The target is the polymer-forming cytoskeletal protein from Vibrio ishigakensis.

Target sequence: MVEQGNILGDLIVSDRYELLGMCTGNVIVQRNSVLYLYGIVSKSITLEPGSKAFIQGIVGGDIINNGGHYSITGSVLGNIIEPSEIE

Starting antibody Fv, with heavy (HC) and light (LC) chains each numbered sequentially: VH: DVQLVESGGGLVQPGGSLRLSCTVSGITYSRYLTTWVRQAPGKGLEYIGYIASSGKTGYADSVKGRFTISKDTSKNTVYLQMNSLRAEDTAVYYCARGDSSEFYMDLWGQGTLVTVSS VL: DIQMTQSPSTLSASVGDRVTITCQSSQNLLSNLLISWYQQKPGKAPKLLIYWASNLESGVPSRFSGSGSGTEFTLTISSLQPDDFATYYCAGLNNKPMWTFGQGTKLEIK

Modelled complex:
């Protein structure tokens, strides 16, 4: 799916999603789904297991990684939060 | 209420250095952008740079390499370190702040004057 | 980098007039929600008027409105009041992020 407009509020990404506009809320990238961010996520991106995000735009909040993968060529203004390791 | 107060302005010679402070009083949200914006006498507003609450920074090309923005969260203070000052850096320096998710500046200080004279 | 060009640079108008100030970006913004408008009176700090292109900041009179998309954005004052004589700035955000202000529009009494 390709979105060129604005999304007011939260976005749940399933399958494959290209965001060129601005999402004013949080984004959840569902299990085994892929986000291509060319635009803006105003708040945080959460990556579920097996998800991927290719971040070329701006993230105003955090990247919350719950078992996905990401690459950042743009800007993330918050923190990258990785899962804790327990032994 | 949230207030921003700039300090540290004054007269400095070309090539000199000066550190400005922006002290924030009141309740601060966990996610913010603090920006520095300057205004030369009789001129318009010019963006200088930002610091996010995460510590991430960015700078305008006109000051990159000469100015550094930092913060001390224990003092609720953001700093602008200005080095290699030039006459064209003469301006009133404002700090401004907004929620990092909204990308506009709703809070502004009253400014501090920096004069760089040869 | 994005440049923001305001027009006109100076505008003379009378109380009661409808005035329009335009701001043009050198390239498309990622979103029109990245445009904000500021008012500044002599000797004072700037004050936010409009955020996300068209939303009024709390306490701003309803005679102010903003609109636009793509590369062209406008601030309109529907019926000018004495308190509105000031300098107005637009600001846009690029993808770095980096804010760029327009040159300003000085609104003067005719």
């Amino acid at each position: 799916m390709v979105e060129q407009g604005n999304i007011l509020g939260d976005l749940i990404v399933s399958d494959r999603y290209e965001l060129l506009g601005m999402c004013t809320g949080n984004v959840i990238v569902q299990r085994n789904s892929v986000l291509y961010l060319y635009g803006i996520v105003s708040k945080s991106i959460t990556l579920e297991p097996g998800s991927k995000a290719f971040i070329q735009g701006i993230v105003g909040g955090d990247i919350i990684n719950n078992g996905g993968h990401y690459s950042i060529t743009g800007s993330v203004l918050g923190n990258i939060i990785e899962p804790s390791e327990i032994e | 209420d949230v207030q921003l107060v700039e300090s540290g302005g004054g007269l400095v010679q070309p090539g000199g250095s000066l550190r400005l402070s922006c002290t924030v009083s009141g309740i601060t949200y966990s996610r913010y952008l603090t920006t520095w914006v300057r205004q030369a006498p009789g001129k318009g507003l010019e963006y200088i740079g930002y610091i996010a609450s995460s510590g991430k920074t960015g700078y305008a090309d006109s000051v990159k390499g000469r100015f550094t923005i930092s913060k001390d969260t224990s003092k609720n203070t953001v700093y602008l370190q200005m080095n290699s000052l030039r006459a064209e850096d003469t301006a009133v320096y404002y700090c401004a702040r907004g929620d990092s998710s909204e990308f506009y500046m709703d809070l502004w200080g009253q400014g501090t004057l920096v004069t760089v004279s040869s | 980098d994005i440049q923001m060009t305001q027009s006109p640079s100076t505008l003379s108008a009378s109380v009661g007039d409808r005035v329009t100030i335009t701001c043009q970006s050198s390239q498309n913004l990622l979103s029109n929600l990245l445009i904000s408008w500021y008012q500044q009176k002599p000797g004072k700090a700037p004050k936010l008027l409009i955020y996300w292109a068209s939303n009024l900041e709390s306490g701003v009179p309803s005679r102010f409105s903003g609109s636009g998309s793509g590369t062209e954005f406008t601030l309109t004052i529907s019926s000018l009041q004495p308190d509105d004589f000031a300098t107005y700035y637009c600001a846009g955000l690029n993808n770095k992020p980096m804010w760029t202000f327009g040159q300003g529009t000085k609104l003067e009494i005719k």

All structures and binding changes here are computed predictions, not measurements.

The first mutant, HC S54->Y/HC S101->T/HC F103->Y, has far lower predicted affinity than the starting design. Originally, HC S54 hydrogen-bonds to the backbone of target L77, HC S101 meets target S42, and HC F103 lies against target M22, I40, S42 and I58. The mutant cannot be placed reliably on the target, so its contacts offer no explanation. The starting design remains the running best.

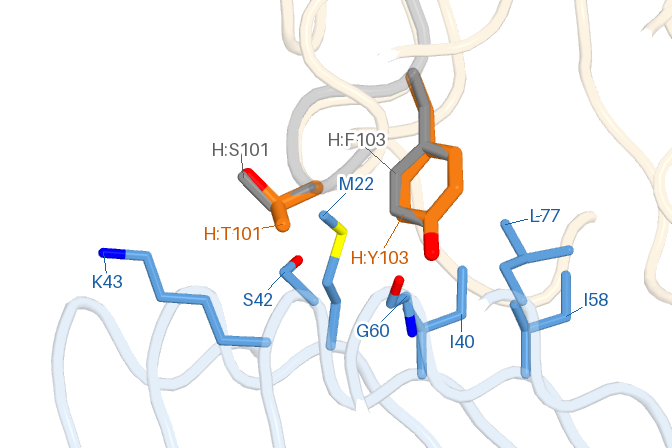
HC F103->Y and HC S101->T near target M22, I40, S42 and I58, with old side chains in gray, new ones in orange and target residues in blue. The close-ups each come from a single predicted structure, whose polar contacts are dashed; a bond that most other predictions lack is treated as absent in the text.

LC S31->N is predicted to be neutral and is not kept. The serine hydrogen-bonds to target N6 and touches M22, whereas the asparagine bonds to the backbone of target L20. The antibody shifts, bringing HC K56 against target L77 and G78 but breaking the HC R31 salt bridge to target D62 and the HC S100 bond to target G60. The gains and losses may roughly cancel.

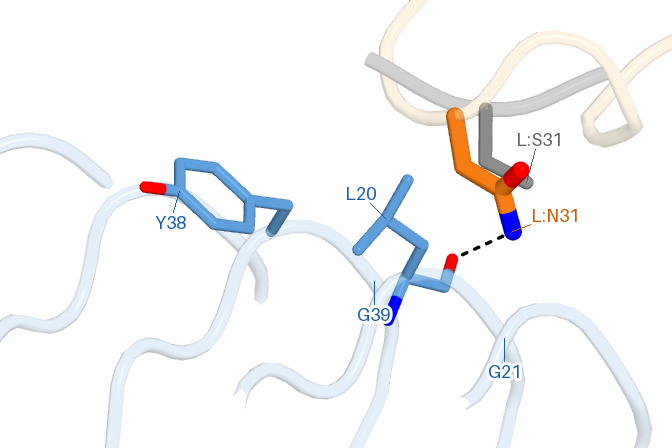
LC S31->N near target L20, G21 and Y38, with the old binder superimposed on the new pose.

HC S101->P/LC L30->F/LC N32->D comes out behind the running best in the prediction. The proline preserves the backbone hydrogen bond to target S42, and LC F30 reaches target I58 as well as I40. However, LC D32 gives up the hydrogen bond to target N6, and the bonds from HC S100 to target G60 and from LC K96 to target S75 disappear. The added hydrophobic contact may not repay these combined losses.

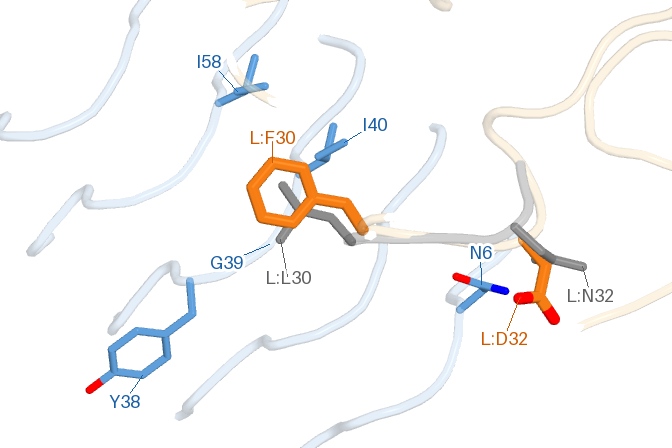
LC L30->F and LC N32->D with target N6, I40 and I58.

The single edit HC L33->G is predicted to be deleterious. The leucine rests against target L77, while glycine, having no side chain, makes no lasting contact. Hydrogen bonds to target G60 and S75 are also lost. Removing the leucine probably leaves a gap beside a hydrophobic target residue, and glycine's flexibility may loosen the surrounding loops.

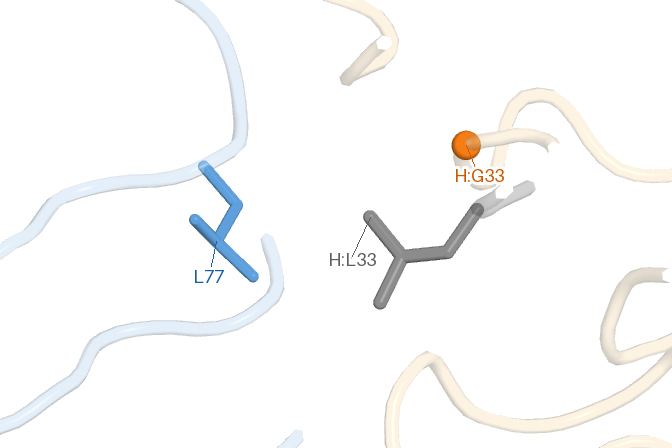
HC L33->G beside target L77.

With HC K56->N/HC S101->P, predicted affinity is lower. HC K56 only grazes the target, and its replacement gains a hydrogen bond to the backbone of target V76. HC P101 keeps the bond to target S42 and also touches K43, but LC K96 loses its bond to target S75. These contacts do not clearly explain the decline, although proline may restrict the loop unfavorably.

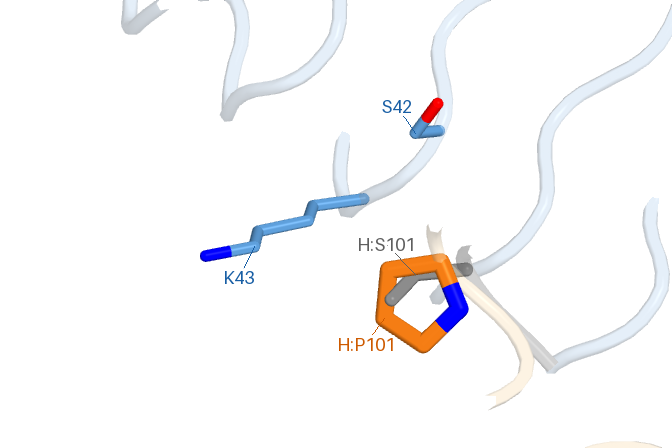
HC S101->P beside target S42 and K43.

The mutant HC S101->L/LC K96->N is inferior by the score. The leucine retains the backbone bond to target S42 and spreads onto K43 and G60, while LC N96 lets go of target S75. Either edit could be responsible, and the extra contacts are evidently no guarantee of a better prediction.

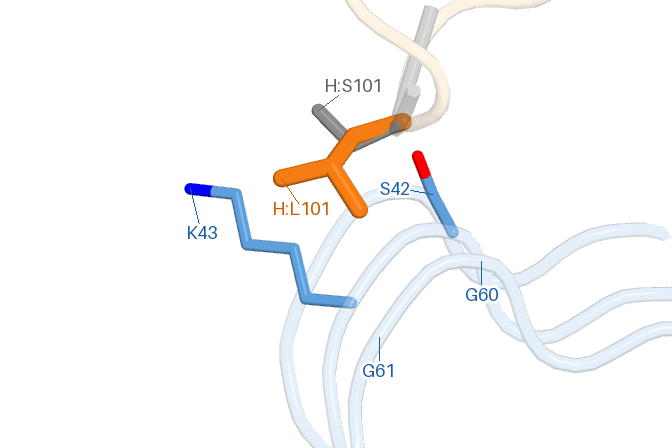
HC S101->L with target S42, K43, G60 and G61.

HC F103->Y/LC W52->D is predicted to be very harmful. In the running best, HC F103 covers the hydrophobic patch of target M22, I40 and I58, and LC W52 leans on target T24. No dependable pose emerges for the mutant. Burying a hydroxyl in that patch or swapping a large aromatic ring for a charge could each be costly, but neither is tested alone.

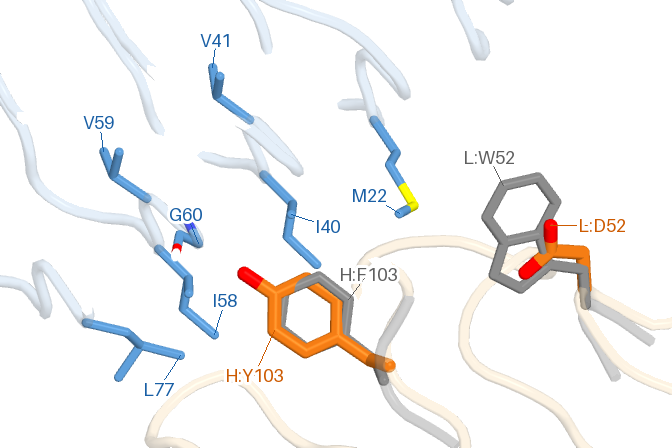
HC F103->Y and LC W52->D with target M22, I40 and I58.

HC R31->K/HC Y50->L/HC S100->N leaves predicted affinity about the same, so the starting design stays. The lysine preserves the salt bridge to target D62, as a like-charged replacement often can. HC N100 keeps the bond to the backbone of target G60 and adds contact with G60 and L77, while HC L50 loses the tyrosine's contact with target L77. Elsewhere, LC S31 and LC N32 stop bonding to target N6, suggesting that those bonds are dispensable or can be compensated.

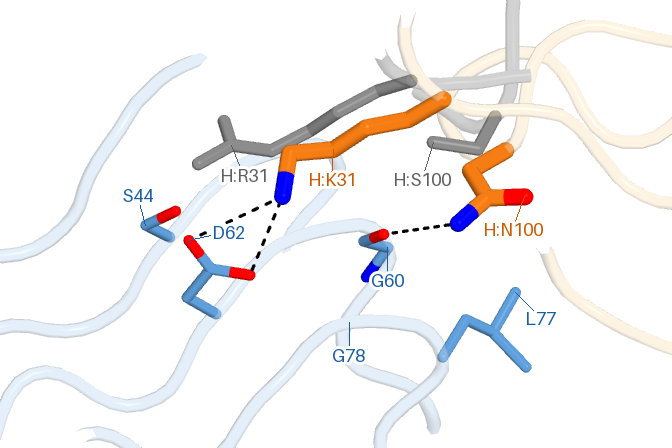
HC S100->N and HC R31->K near target G60, D62 and L77.

HC S54->A/LC N95->M/LC P97->V comes out ahead in the prediction and becomes the running best. Where LC N95 hardly reaches target I58, the methionine lies across target G39, I40, G57 and I58. LC V97 keeps contact with target L77 and adds I58. HC A54 stays against target G78 but gives up the serine's hydrogen bond, and the LC K96 bond to target S75 also goes. Better coverage of a glycine- and isoleucine-rich surface by nonpolar side chains plausibly outweighs those losses, though no single edit can take the credit.

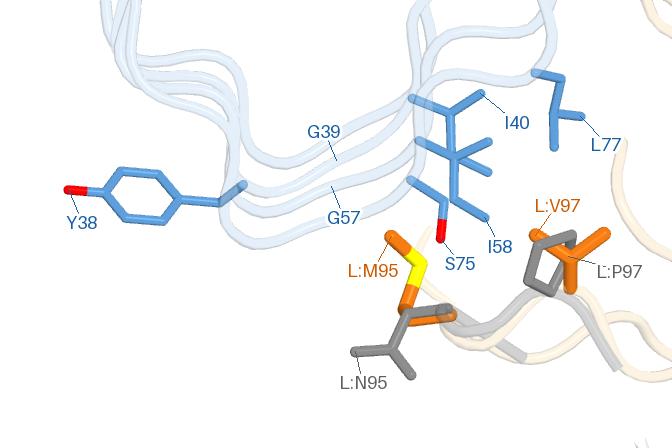
LC N95->M and LC P97->V with target G39, I40, G57, I58 and L77.

On this new background, HC A52->S gives higher predicted affinity and is carried forward. The alanine scarcely meets target L77, whereas the serine sits against it and hydrogen-bonds to its backbone. Nearby, HC K56 leaves target S75 to lie along L77 and bond to the backbone of V76 and G78. A small hydroxyl seems well suited to this target loop, whose backbone offers polar groups within short reach.

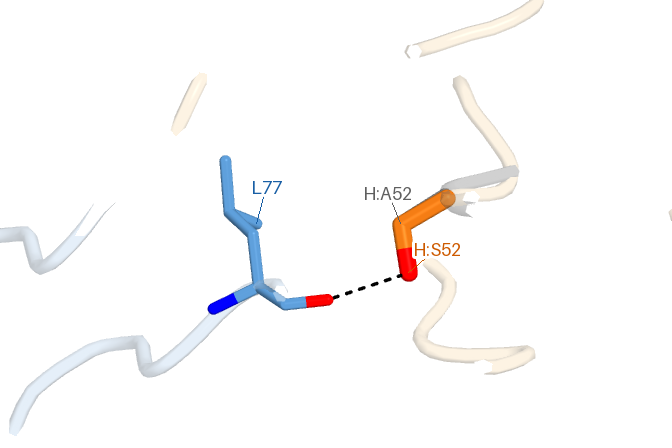
HC A52->S beside target L77.

HC A54->Y/LC S31->W/LC L93->I falls far behind the running best in the prediction. The tyrosine still touches target G78, but neighboring HC K56 loses its bonds to the target backbone. The tryptophan trades target N6 and M22 for I40, and HC F103 also loses target M22. LC position 93 remains at the fringe of target I58. The two bulky rings may disturb a close fit, although their effects cannot be separated.

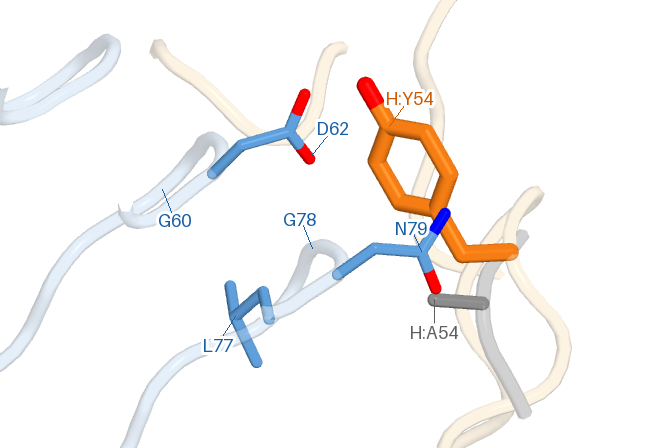
HC A54->Y near target L77, G78 and N79.

The mutant HC S100->V/LC L30->R is superior by the score, and both edits join the running best. The valine exchanges a hydrogen bond to the backbone of target G60 for nonpolar contact with G60 and L77. LC position 30 keeps target G39, releases G21 and I40, and picks up Y38. The gain may come from further enclosing target L77, from laying the long arginine side chain against a tyrosine, or from both.

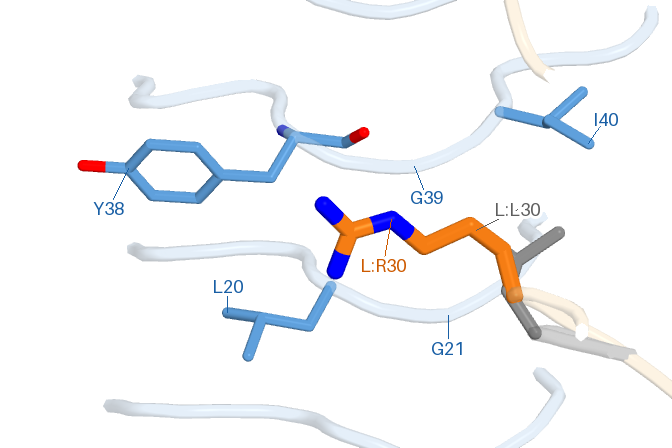
LC L30->R with target G21, Y38, G39 and I40.

Predicted affinity is far lower with HC S52->K. The lysine still touches target L77 but lacks the serine's bond to its backbone. The disruption spreads: HC A54 leaves target G78, HC F103 leaves target I58, and the HC R31 salt bridge to target D62 breaks. Since alanine is accommodated here without that hydrogen bond, lysine's length and charge probably account for much of the penalty.

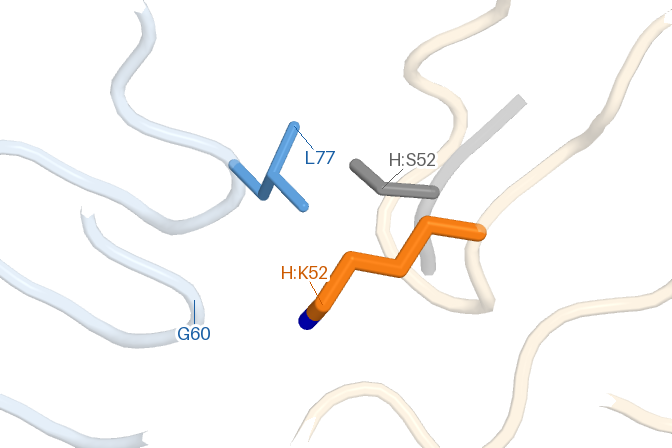
HC S52->K near target G60 and L77.

HC L33->I is predicted to be harmless but brings no gain, so the leucine stays. The isoleucine only brushes target L77, against which the leucine sits closely. Taken with the earlier glycine result, this suggests that hydrophobic bulk at this position matters more than the exact contact, perhaps because it supports neighboring residues.

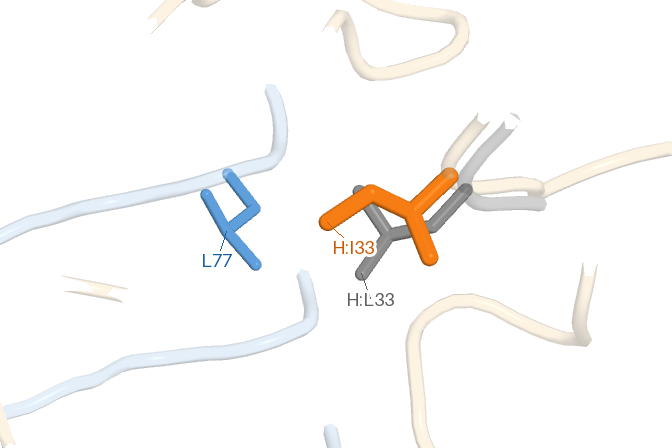
HC L33->I beside target L77.

HC A54->L/LC L33->E/LC N94->I is predicted to be strongly deleterious. In the running best, HC A54 sits against target G78, LC L33 covers target N6 and M22, and LC N94 lies at the edge of target I58. The mutant's placement is too uncertain to read contacts from. A charge beside nonpolar target M22 and crowding at target G78 are both possible causes.

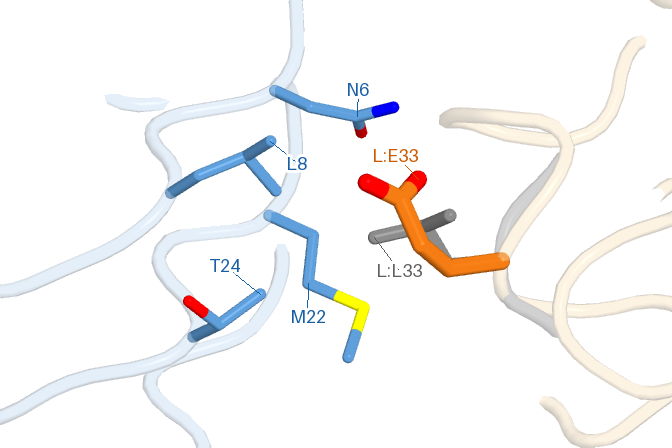
LC L33->E near target N6, L8, M22 and T24, with the mutant superimposed on the earlier design's pose.

The best design overall carries HC A52->S/HC S54->A/HC S100->V/LC L30->R/LC N95->M/LC P97->V. Its predicted affinity is far higher than that of the starting design, and its interface is modelled with confidence.

Final sequence: VH: DVQLVESGGGLVQPGGSLRLSCTVSGITYSRYLTTWVRQAPGKGLEYIGYISSAGKTGYADSVKGRFTISKDTSKNTVYLQMNSLRAEDTAVYYCARGDVSEFYMDLWGQGTLVTVSS VL: DIQMTQSPSTLSASVGDRVTITCQSSQNLRSNLLISWYQQKPGKAPKLLIYWASNLESGVPSRFSGSGSGTEFTLTISSLQPDDFATYYCAGLNMKVMWTFGQGTKLEIK

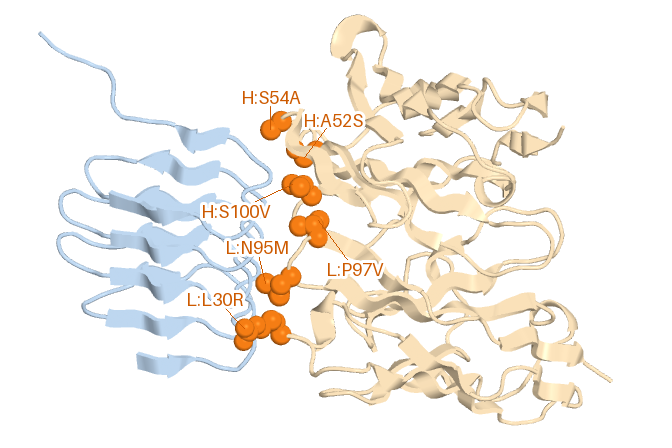
The final complex, with the target in pale blue, the binder in pale orange and side chains that differ from the start as orange spheres.

Against this target, the predictions favor broad nonpolar coverage. HC F103 lies on target M22, I40 and I58, with LC L33 and LC L34 sharing that patch, and a long, flexible LC M95 extends the cover to target G39 and G57. Target L77 is surrounded by HC L33, HC Y50, HC V100 and LC V97, while LC R30 reaches target Y38. The support for LC M95, LC V97, HC V100 and LC R30 comes only from combined edits.

The favored polar contacts center on the backbone of target V76 to G78, bonded by a small HC S52 and by HC K56, with a compact HC A54 alongside. Arginine or lysine at HC position 31 pairs with target D62, whereas the hydrogen bonds to target N6, G60 and S75 appear negotiable.

The predictions argue most directly against lysine at HC position 52 and glycine at HC position 33. With less certainty, because the edits come in groups, they also disfavor bulky residues at HC position 54 or LC position 31, replacing HC S101, tyrosine at HC position 103, and acidic residues in place of LC N32, LC L33 or LC W52.